# Mutational analysis of a minibinder against a GNAT family N-acetyltransferase

The surface covered by the binder on this Lactobacillales GNAT family N-acetyltransferase comprised a glycine-rich loop leading into a helix, a neighboring hydrophobic patch, and strands bordered by polar and charged residues. The binder was a 66-residue helical miniprotein. All structures and changes in binding described here were predicted by computer, and none was measured experimentally.

Target sequence: MKTVWTNDINSEPYRDALKVRKEVFVDEQGIDIDEEIDKYEADCLHMVGYNSDNEPVYTARLLALTPNAAKLQRVAIAQKYRGQGLGRELMAVVEAKALEEHFSQIILGAQEHVTSFYEALGYENMDTPKYMDAGIMHVDMEKSIGHVNE

Starting binder sequence: RLELIELPENPTPGQAEEAVEQLMELARAGRYTPEVMRRARERYPGFSKEQWGRVAELAFEYSFFR

Modelled complex:
């Protein structure tokens, strides 16, 4: 899997990341395109993963909340490529990039039924209220990263 | 038909793994929802963290969050 990061919303990798997001969030989930593309697009680091045929397979974005904390958002694997264990690879790519960018913390909103996946990767529930999004209960989770002397 | 398997009160390791595999099949079918997870937690209180982790890992690939 080849992964590309970009902060340039005029770039081809950004358009490829949007292709995966449109397929998953707009076409499958029914979210309005004008809601899916939000005011933070230019402020994020966007990732897209390509298979050996150069097809976009998965995406995520990182939004800096503080100089030290990033929020992971817009995580999606195109339907055709699911069930292959790519979720762990995607998270490893994200964590490596967050470390490279000098973040010490990743925050994400986990759907309630998959929190055990994130727990196995070292994430913990935050002490914040659970919330409903798109009909699914979510809980915020976080992981501390970048401990050089661990 | 992908339904939750009934287990005896003290299942063998093999019986427990059969139920894990059924939940993983539900995940592959995109049907391991929060409601199904809640029902499975009630039905299978004896599952280990590793068993729940395998189900959730597969379900993650069929989940998407904004």

Binder helix 2 lay against target E112 and H113, helix 3 ran past target F117 to the loop at target R82–G85, and the C-terminal tail paired with the backbone of target R74 and V75. Each variant was made from and compared with the template, meaning the best design up to that point. Residues belong to the binder unless assigned to the target.

## 1. R38->Y

R38, in helix 2, had no persistent contact with the target. Its replacement by tyrosine was favored by the calculation, and the variant became the template. Y38 rested against target E112 and hydrogen-bonded to target E112 and K130, probably because a rigid ring with a hydroxyl suited this mixed-charge patch.

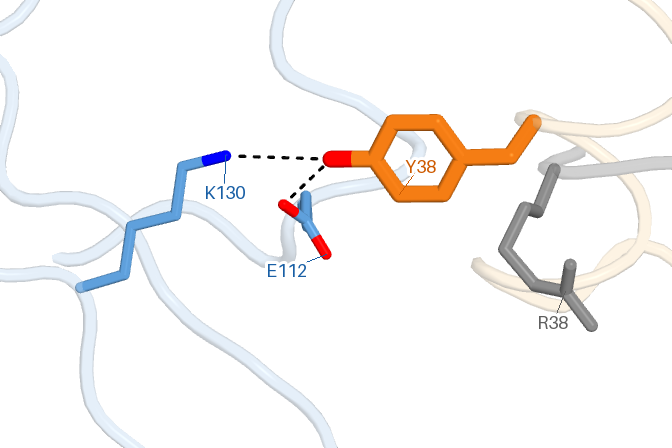
R38->Y beside target E112 and K130, with the old side chain in gray, the new one in orange and target residues in blue. Only one of the repeated predictions is pictured each time, with dashes for its possible hydrogen bonds; the text goes by what most predictions agree on, which may be fewer bonds.

## 2. K49->D

This mutation reversed the charge of K49, a helix 3 residue without a regular target partner. The ranking was essentially unchanged, and the template was kept. D49 also stayed clear of the target, which may explain the indifference, although S63 gained a hydrogen bond to target Q111.

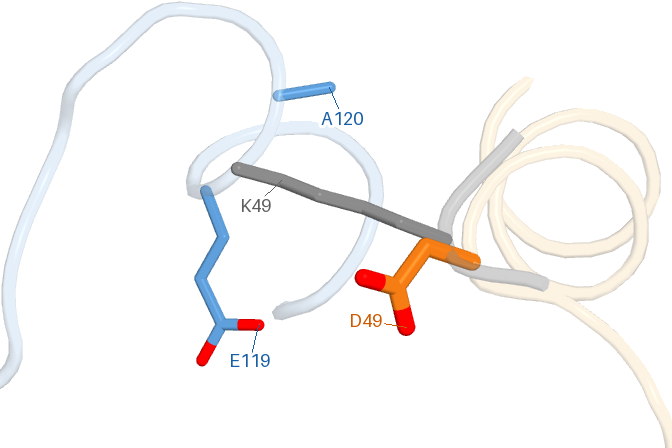
K49->D, shown with target E119 and A120.

## 3. A56->L/E57->I/R66->W

In helix 3, A56 lay against target V114, S116 and F117, and E57 formed a salt bridge with target R88. In the tail, R66 contacted target F25, I31 and R74 and paired with target E36. The variant ranked far lower. It could not be placed reliably on the target, so crowding or lost charge pairing remained conjectures.

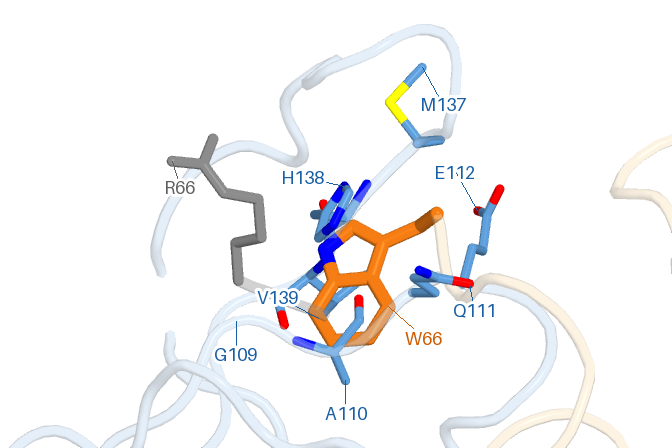
R66->W laid onto the earlier design's pose, near target G109–E112 and M137–V139.

## 4. E61->M/F64->A/R66->E

E61, in helix 3, hydrogen-bonded to the backbone of target G83–G87. In the tail, F64 covered target V24, F25, E28 and Q29, and R66 paired with target E36. The calculation strongly disfavored the combination and gave no dependable arrangement of the complex. Methionine's inability to replace the carboxylate's hydrogen bonds was one plausible cause, but no mutation was isolated.

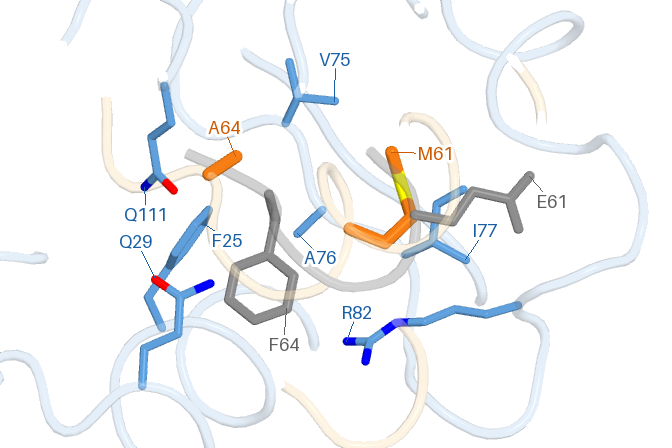
E61->M/F64->A with target F25, Q29, I77 and R82.

## 5. G53->A/F65->Q

G53, in helix 3, grazed target S116, while F65, in the tail, leaned on target L72 and V75. This pair ranked far higher and was carried forward. Q65 preserved the backbone pairing with target R74 and V75, contacted target Y118 and hydrogen-bonded to the backbone of target Q111, though S63 lost its bond to target H113. A53 made only light contact. An amide may have suited the nearby backbone groups, and alanine may have steadied the helix, but their shares were not separated.

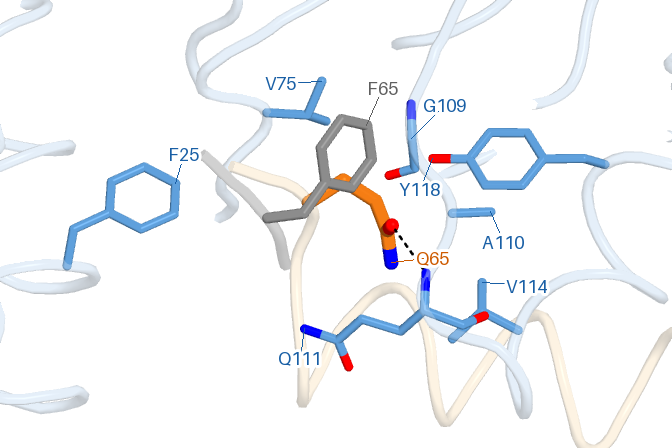
F65->Q among target V75, G109, Q111 and Y118.

## 6. A56->G

The methyl group of A56, which met target V114, S116 and F117, was removed. The calculation showed no clear preference, so alanine stayed. Contact at this position loosened and R41 lost its hydrogen bond to target S116, but the W52 backbone gained one to that serine, perhaps in compensation.

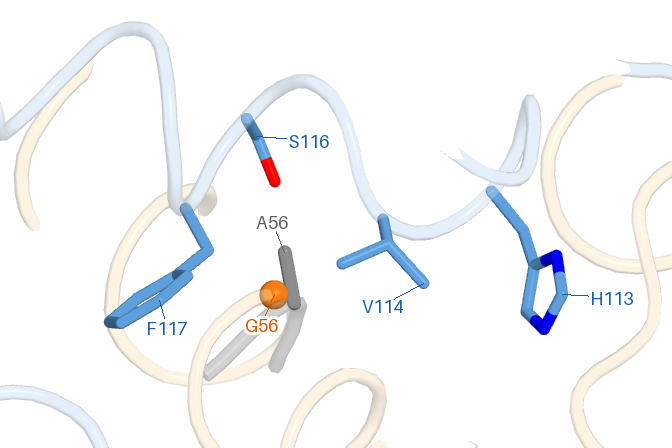
A56->G opposite target V114, S116 and F117.

## 7. E61->A

Here the only change was to shorten E61, whose side chain engaged the backbone of target G83–G87. The variant ranked far below the template. A61 retained just the backbone hydrogen bond to target R82. Backbone NH groups at the start of a helix commonly accommodate an anion, so the carboxylate probably served as an anchor.

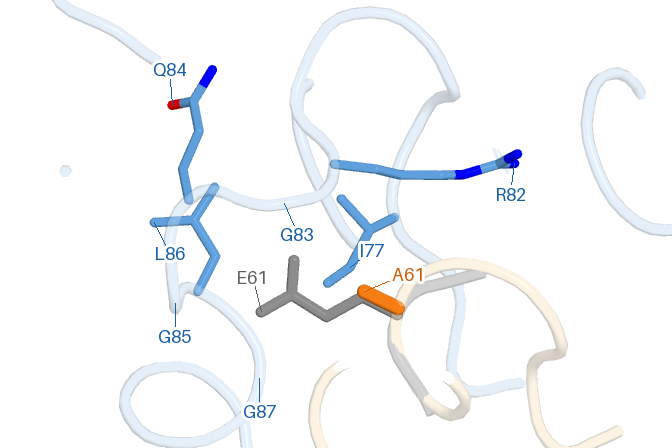
E61->A beside target I77 and R82–G87.

## 8. E25->R/Y44->M/A56->G

Neither E25, in helix 1, nor Y44, in a loop, consistently reached the target, whereas A56 faced target V114, S116 and F117. The set was disfavored by the calculation. R25 and M44 remained off the interface, and P34 and Y38 lost packing against target E112. Because A56->G alone had been neutral, the other mutations may have acted indirectly, in a way the contacts did not reveal.

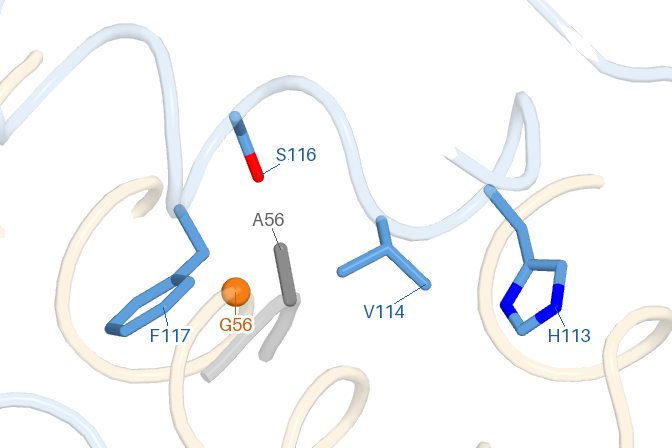
A56->G with target H113, V114, S116 and F117.

## 9. Y32->H/E61->W/Q65->Y

The loop residue Y32 rested on target H113, E61 held the target's glycine-rich loop, and Q65 bonded to the backbone of target Q111. Replacing all three was strongly disfavored, and the binder's position became uncertain. Loss of the E61 carboxylate could have sufficed, given variant 7, although the other mutations may have contributed.

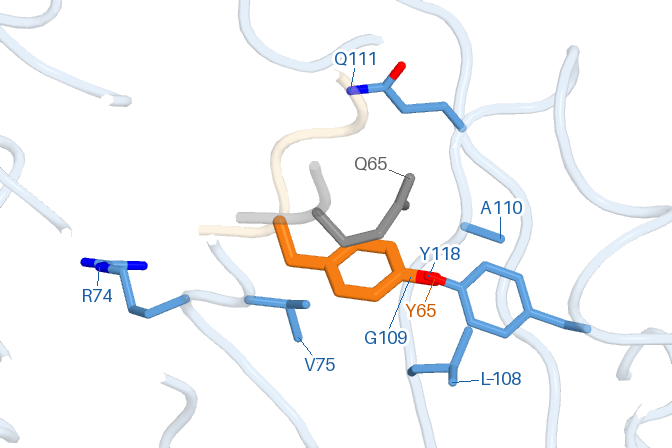
Q65->Y amid target R74, V75, L108–Q111 and Y118.

## 10. E61->Q/S63->A/R66->E

E61 bonded to target G83–G87, S63 at the end of helix 3 brushed target Q111, H113 and V114, and R66 paired with target E36. The resulting design ranked far lower. Of the bonds to target G83–G87, Q61 kept only that to G83. A63 remained peripheral, and E66 lay near the like-charged target D133. The pattern suggested that a neutral amide could not stand in for E61, though that change was not tested alone.

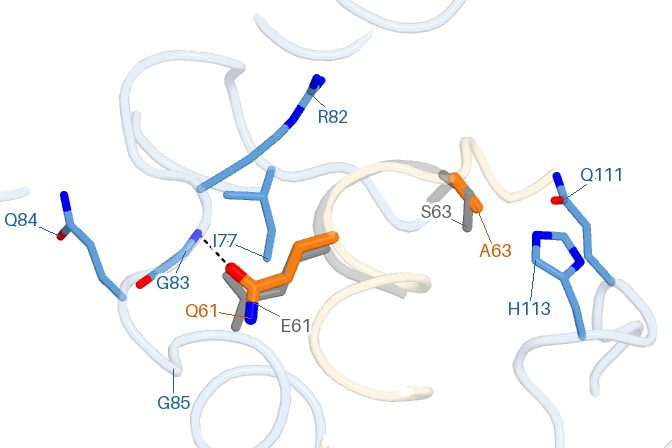
E61->Q/S63->A with target R82–G85, Q111 and H113.

## 11. R1->V/Y32->F/F64->Q

The N-terminal R1 had no lasting target contact, Y32 touched target H113, and F64 covered target V24, F25, Q29 and A76. The variant ranked level with the template and was not adopted. F32 still lay on target H113, while Q64 stayed against target V24 and F25 and bonded to the backbone of target A76 and I77. These polar contacts may have offset the missing ring.

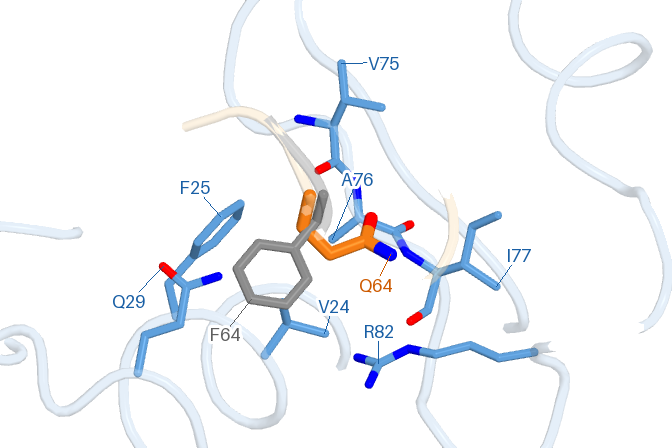
F64->Q near target V24, F25, A76 and I77.

## 12. F60->W

F60, in helix 3, occupied the hydrophobic patch formed by target V75, G87, V114, F117 and Y118. Tryptophan ranked lower. It additionally reached target I77 and L90 and hydrogen-bonded to target Y118, but P34 lost packing with target E112, as did Q65 with target Y118. The larger ring may have shifted the rest of the interface.

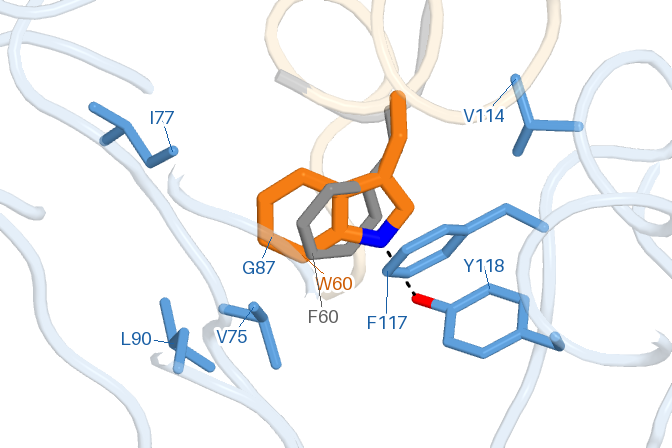
F60->W among target V75, I77, L90, F117 and Y118.

## 13. A53->R/F60->L/S63->H

Along helix 3, A53 skimmed target S116, F117 and A120, F60 filled the hydrophobic patch, and S63 lay loosely by target Q111. These mutations were heavily disfavored by the calculation. R53 approached the positive target R88, L60 no longer reached target V75 or G87, and H63 leaned on target Q111. E61 also lost its bond to target Q84. Charge repulsion and an underfilled patch were both plausible causes.

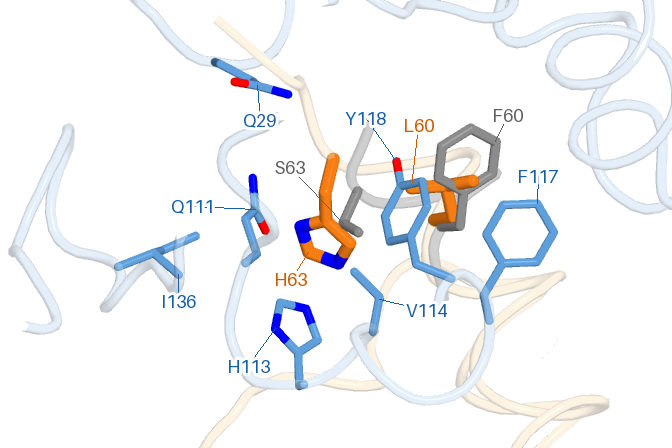
F60->L/S63->H with target Q111, V114, F117 and Y118.

## 14. P34->Q/M37->F/R66->P

In helix 2, P34 contacted target E112, H113 and I136, and M37 met target H113; R66 engaged target F25, I31, E35, E36 and R74. The ranking hardly moved, and the template stood. Q34 bonded to the backbone of target M137, F37 covered target E112 and H113, and P66 kept only a backbone bond to target R74. Either the arginine side chain mattered little or gains in helix 2 balanced its loss.

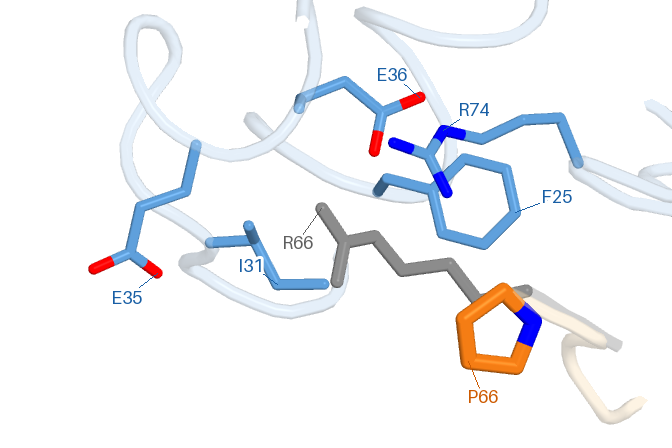
R66->P beside target F25, I31, E35, E36 and R74.

## 15. Y32->Q/E57->M/F64->Y

Y32 lay on target H113, E57 paired with target R88, and F64 sat against target V24 and F25. The calculation ranked this variant far lower. Q32 largely withdrew from target H113, M57 contacted target R88 without a salt bridge, and Y64 kept most of the phenylalanine's contacts. Loss of the charge pair or of the ring at position 32 may have been responsible.

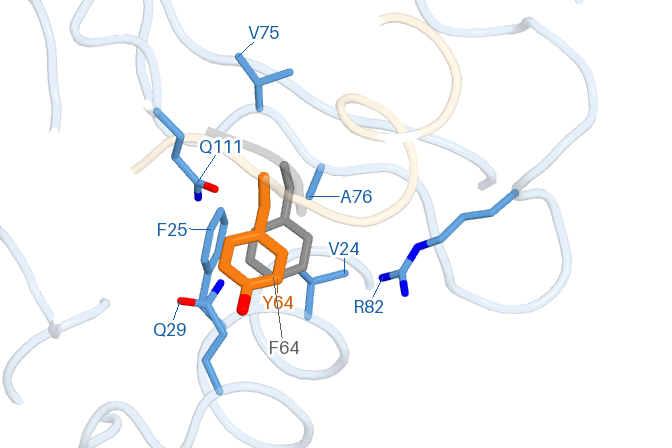
F64->Y with target V24, F25, Q29 and Q111.

## 16. R41->K/L58->P/R66->E

R41, in helix 2, hydrogen-bonded to target S116, L58 in helix 3 grazed target G83, and R66 paired with target E36. The variant was neither favored nor disfavored and was set aside. K41 lost the hydrogen bond, P58 made no sustained contact, and E66 sat near target D133. The contacts did not explain this tolerance, but it suggested that the R66 salt bridge was dispensable.

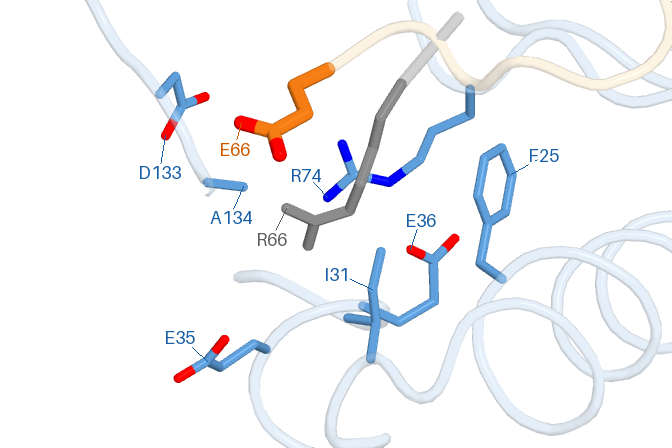
R66->E near target E35, E36, R74 and D133.

## 17. M24->R/A56->G/L58->E

M24, in helix 1, lay off the interface, A56 met target V114, S116 and F117, and L58 brushed target G83. The combination ranked higher and became the template. None of the new residues made firm contact. Elsewhere, M37 reached target E112, Y38 bonded to target K130, and the W52 backbone replaced R41 as the partner of target S116. Since A56->G alone had been neutral, R24 or E58 probably contributed, perhaps through charge or helix positioning.

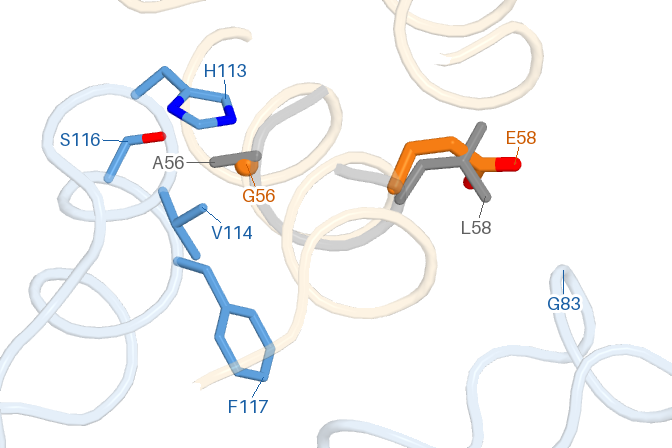
A56->G/L58->E with target G83, V114, S116 and F117.

## 18. A53->L/F60->L

A53 made glancing contact with target R88, S116, F117 and A120, while F60 spanned the hydrophobic patch, including target M91. The double mutation was strongly disfavored. L53 settled against target R88, F117, A120 and L121, but L60 lost target G87, M91 and Y118. As in variant 13, a smaller residue 60 accompanied a larger residue 53, so either could have spoiled the fit.

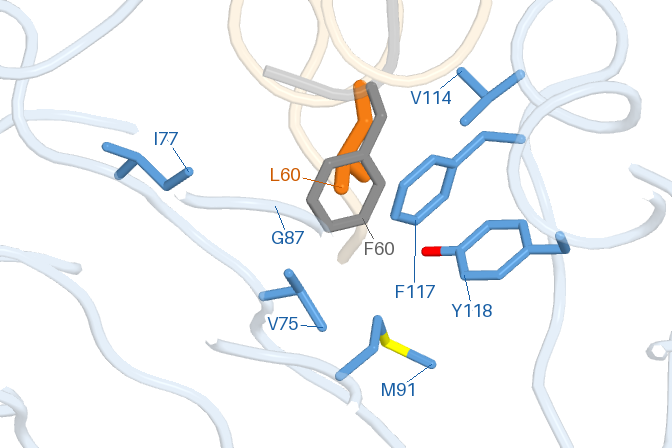
F60->L among target V75, G87, M91, F117 and Y118.

## 19. R41->K/G56->E/Q65->H

R41 and G56 both lay lightly against target S116, and Q65 contacted target V75 and L108 while bonding to target L72 and Y118. This design ranked far below the template. K41 remained marginal, E56 bonded to target T115 and S116, and H65 kept the glutamine's hydrogen bonds. However, Y32 lost its bond to target H113, Y38 its bond to target K130, and P34 its contact with target I136. A long side chain at position 56 may have displaced helix 2, although H65 could not be excluded as a cause.

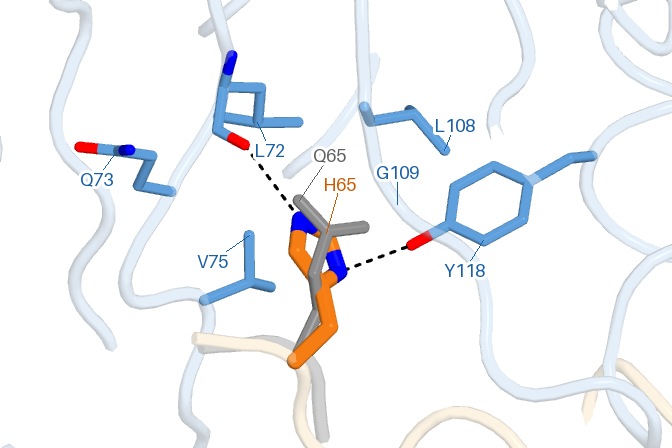
Q65->H beside target L72, V75, L108 and Y118.

## Final design and target preferences

The best design was variant 17, which carried M24->R/R38->Y/G53->A/A56->G/L58->E/F65->Q. It ranked far higher than the starting binder, and its interface was predicted with confidence.

Final binder sequence: RLELIELPENPTPGQAEEAVEQLRELARAGRYTPEVMYRARERYPGFSKEQWARVGEEAFEYSFQR

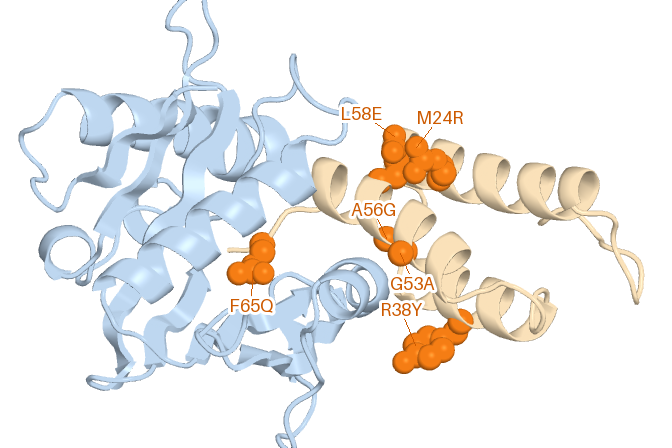
The final complex, with the target in pale blue, the binder in pale orange and side chains that differ from the start as orange spheres.

The predictions favored a glutamate at position 61 to engage the backbone of target G83–G87, and a phenylalanine at position 60 in the patch around target V75, F117 and Y118. They also favored tyrosine at position 38, beside target E112 and K130, and glutamine at position 65 together with alanine at 53, with the tail backbone paired to target R74 and V75. Support for an aromatic residue 32 on target H113 and an acidic residue 57 opposite target R88 came only from combined mutations.

Positions 64 and 66 accepted some substitutions despite their extensive contacts, and added contacts did not guarantee better predicted binding. The changes to avoid, according to the calculation, were removing the E61 carboxylate, resizing the F60 side chain and, less certainly, placing large residues at positions 53 and 56, where helix 3 passed close to target S116 and F117.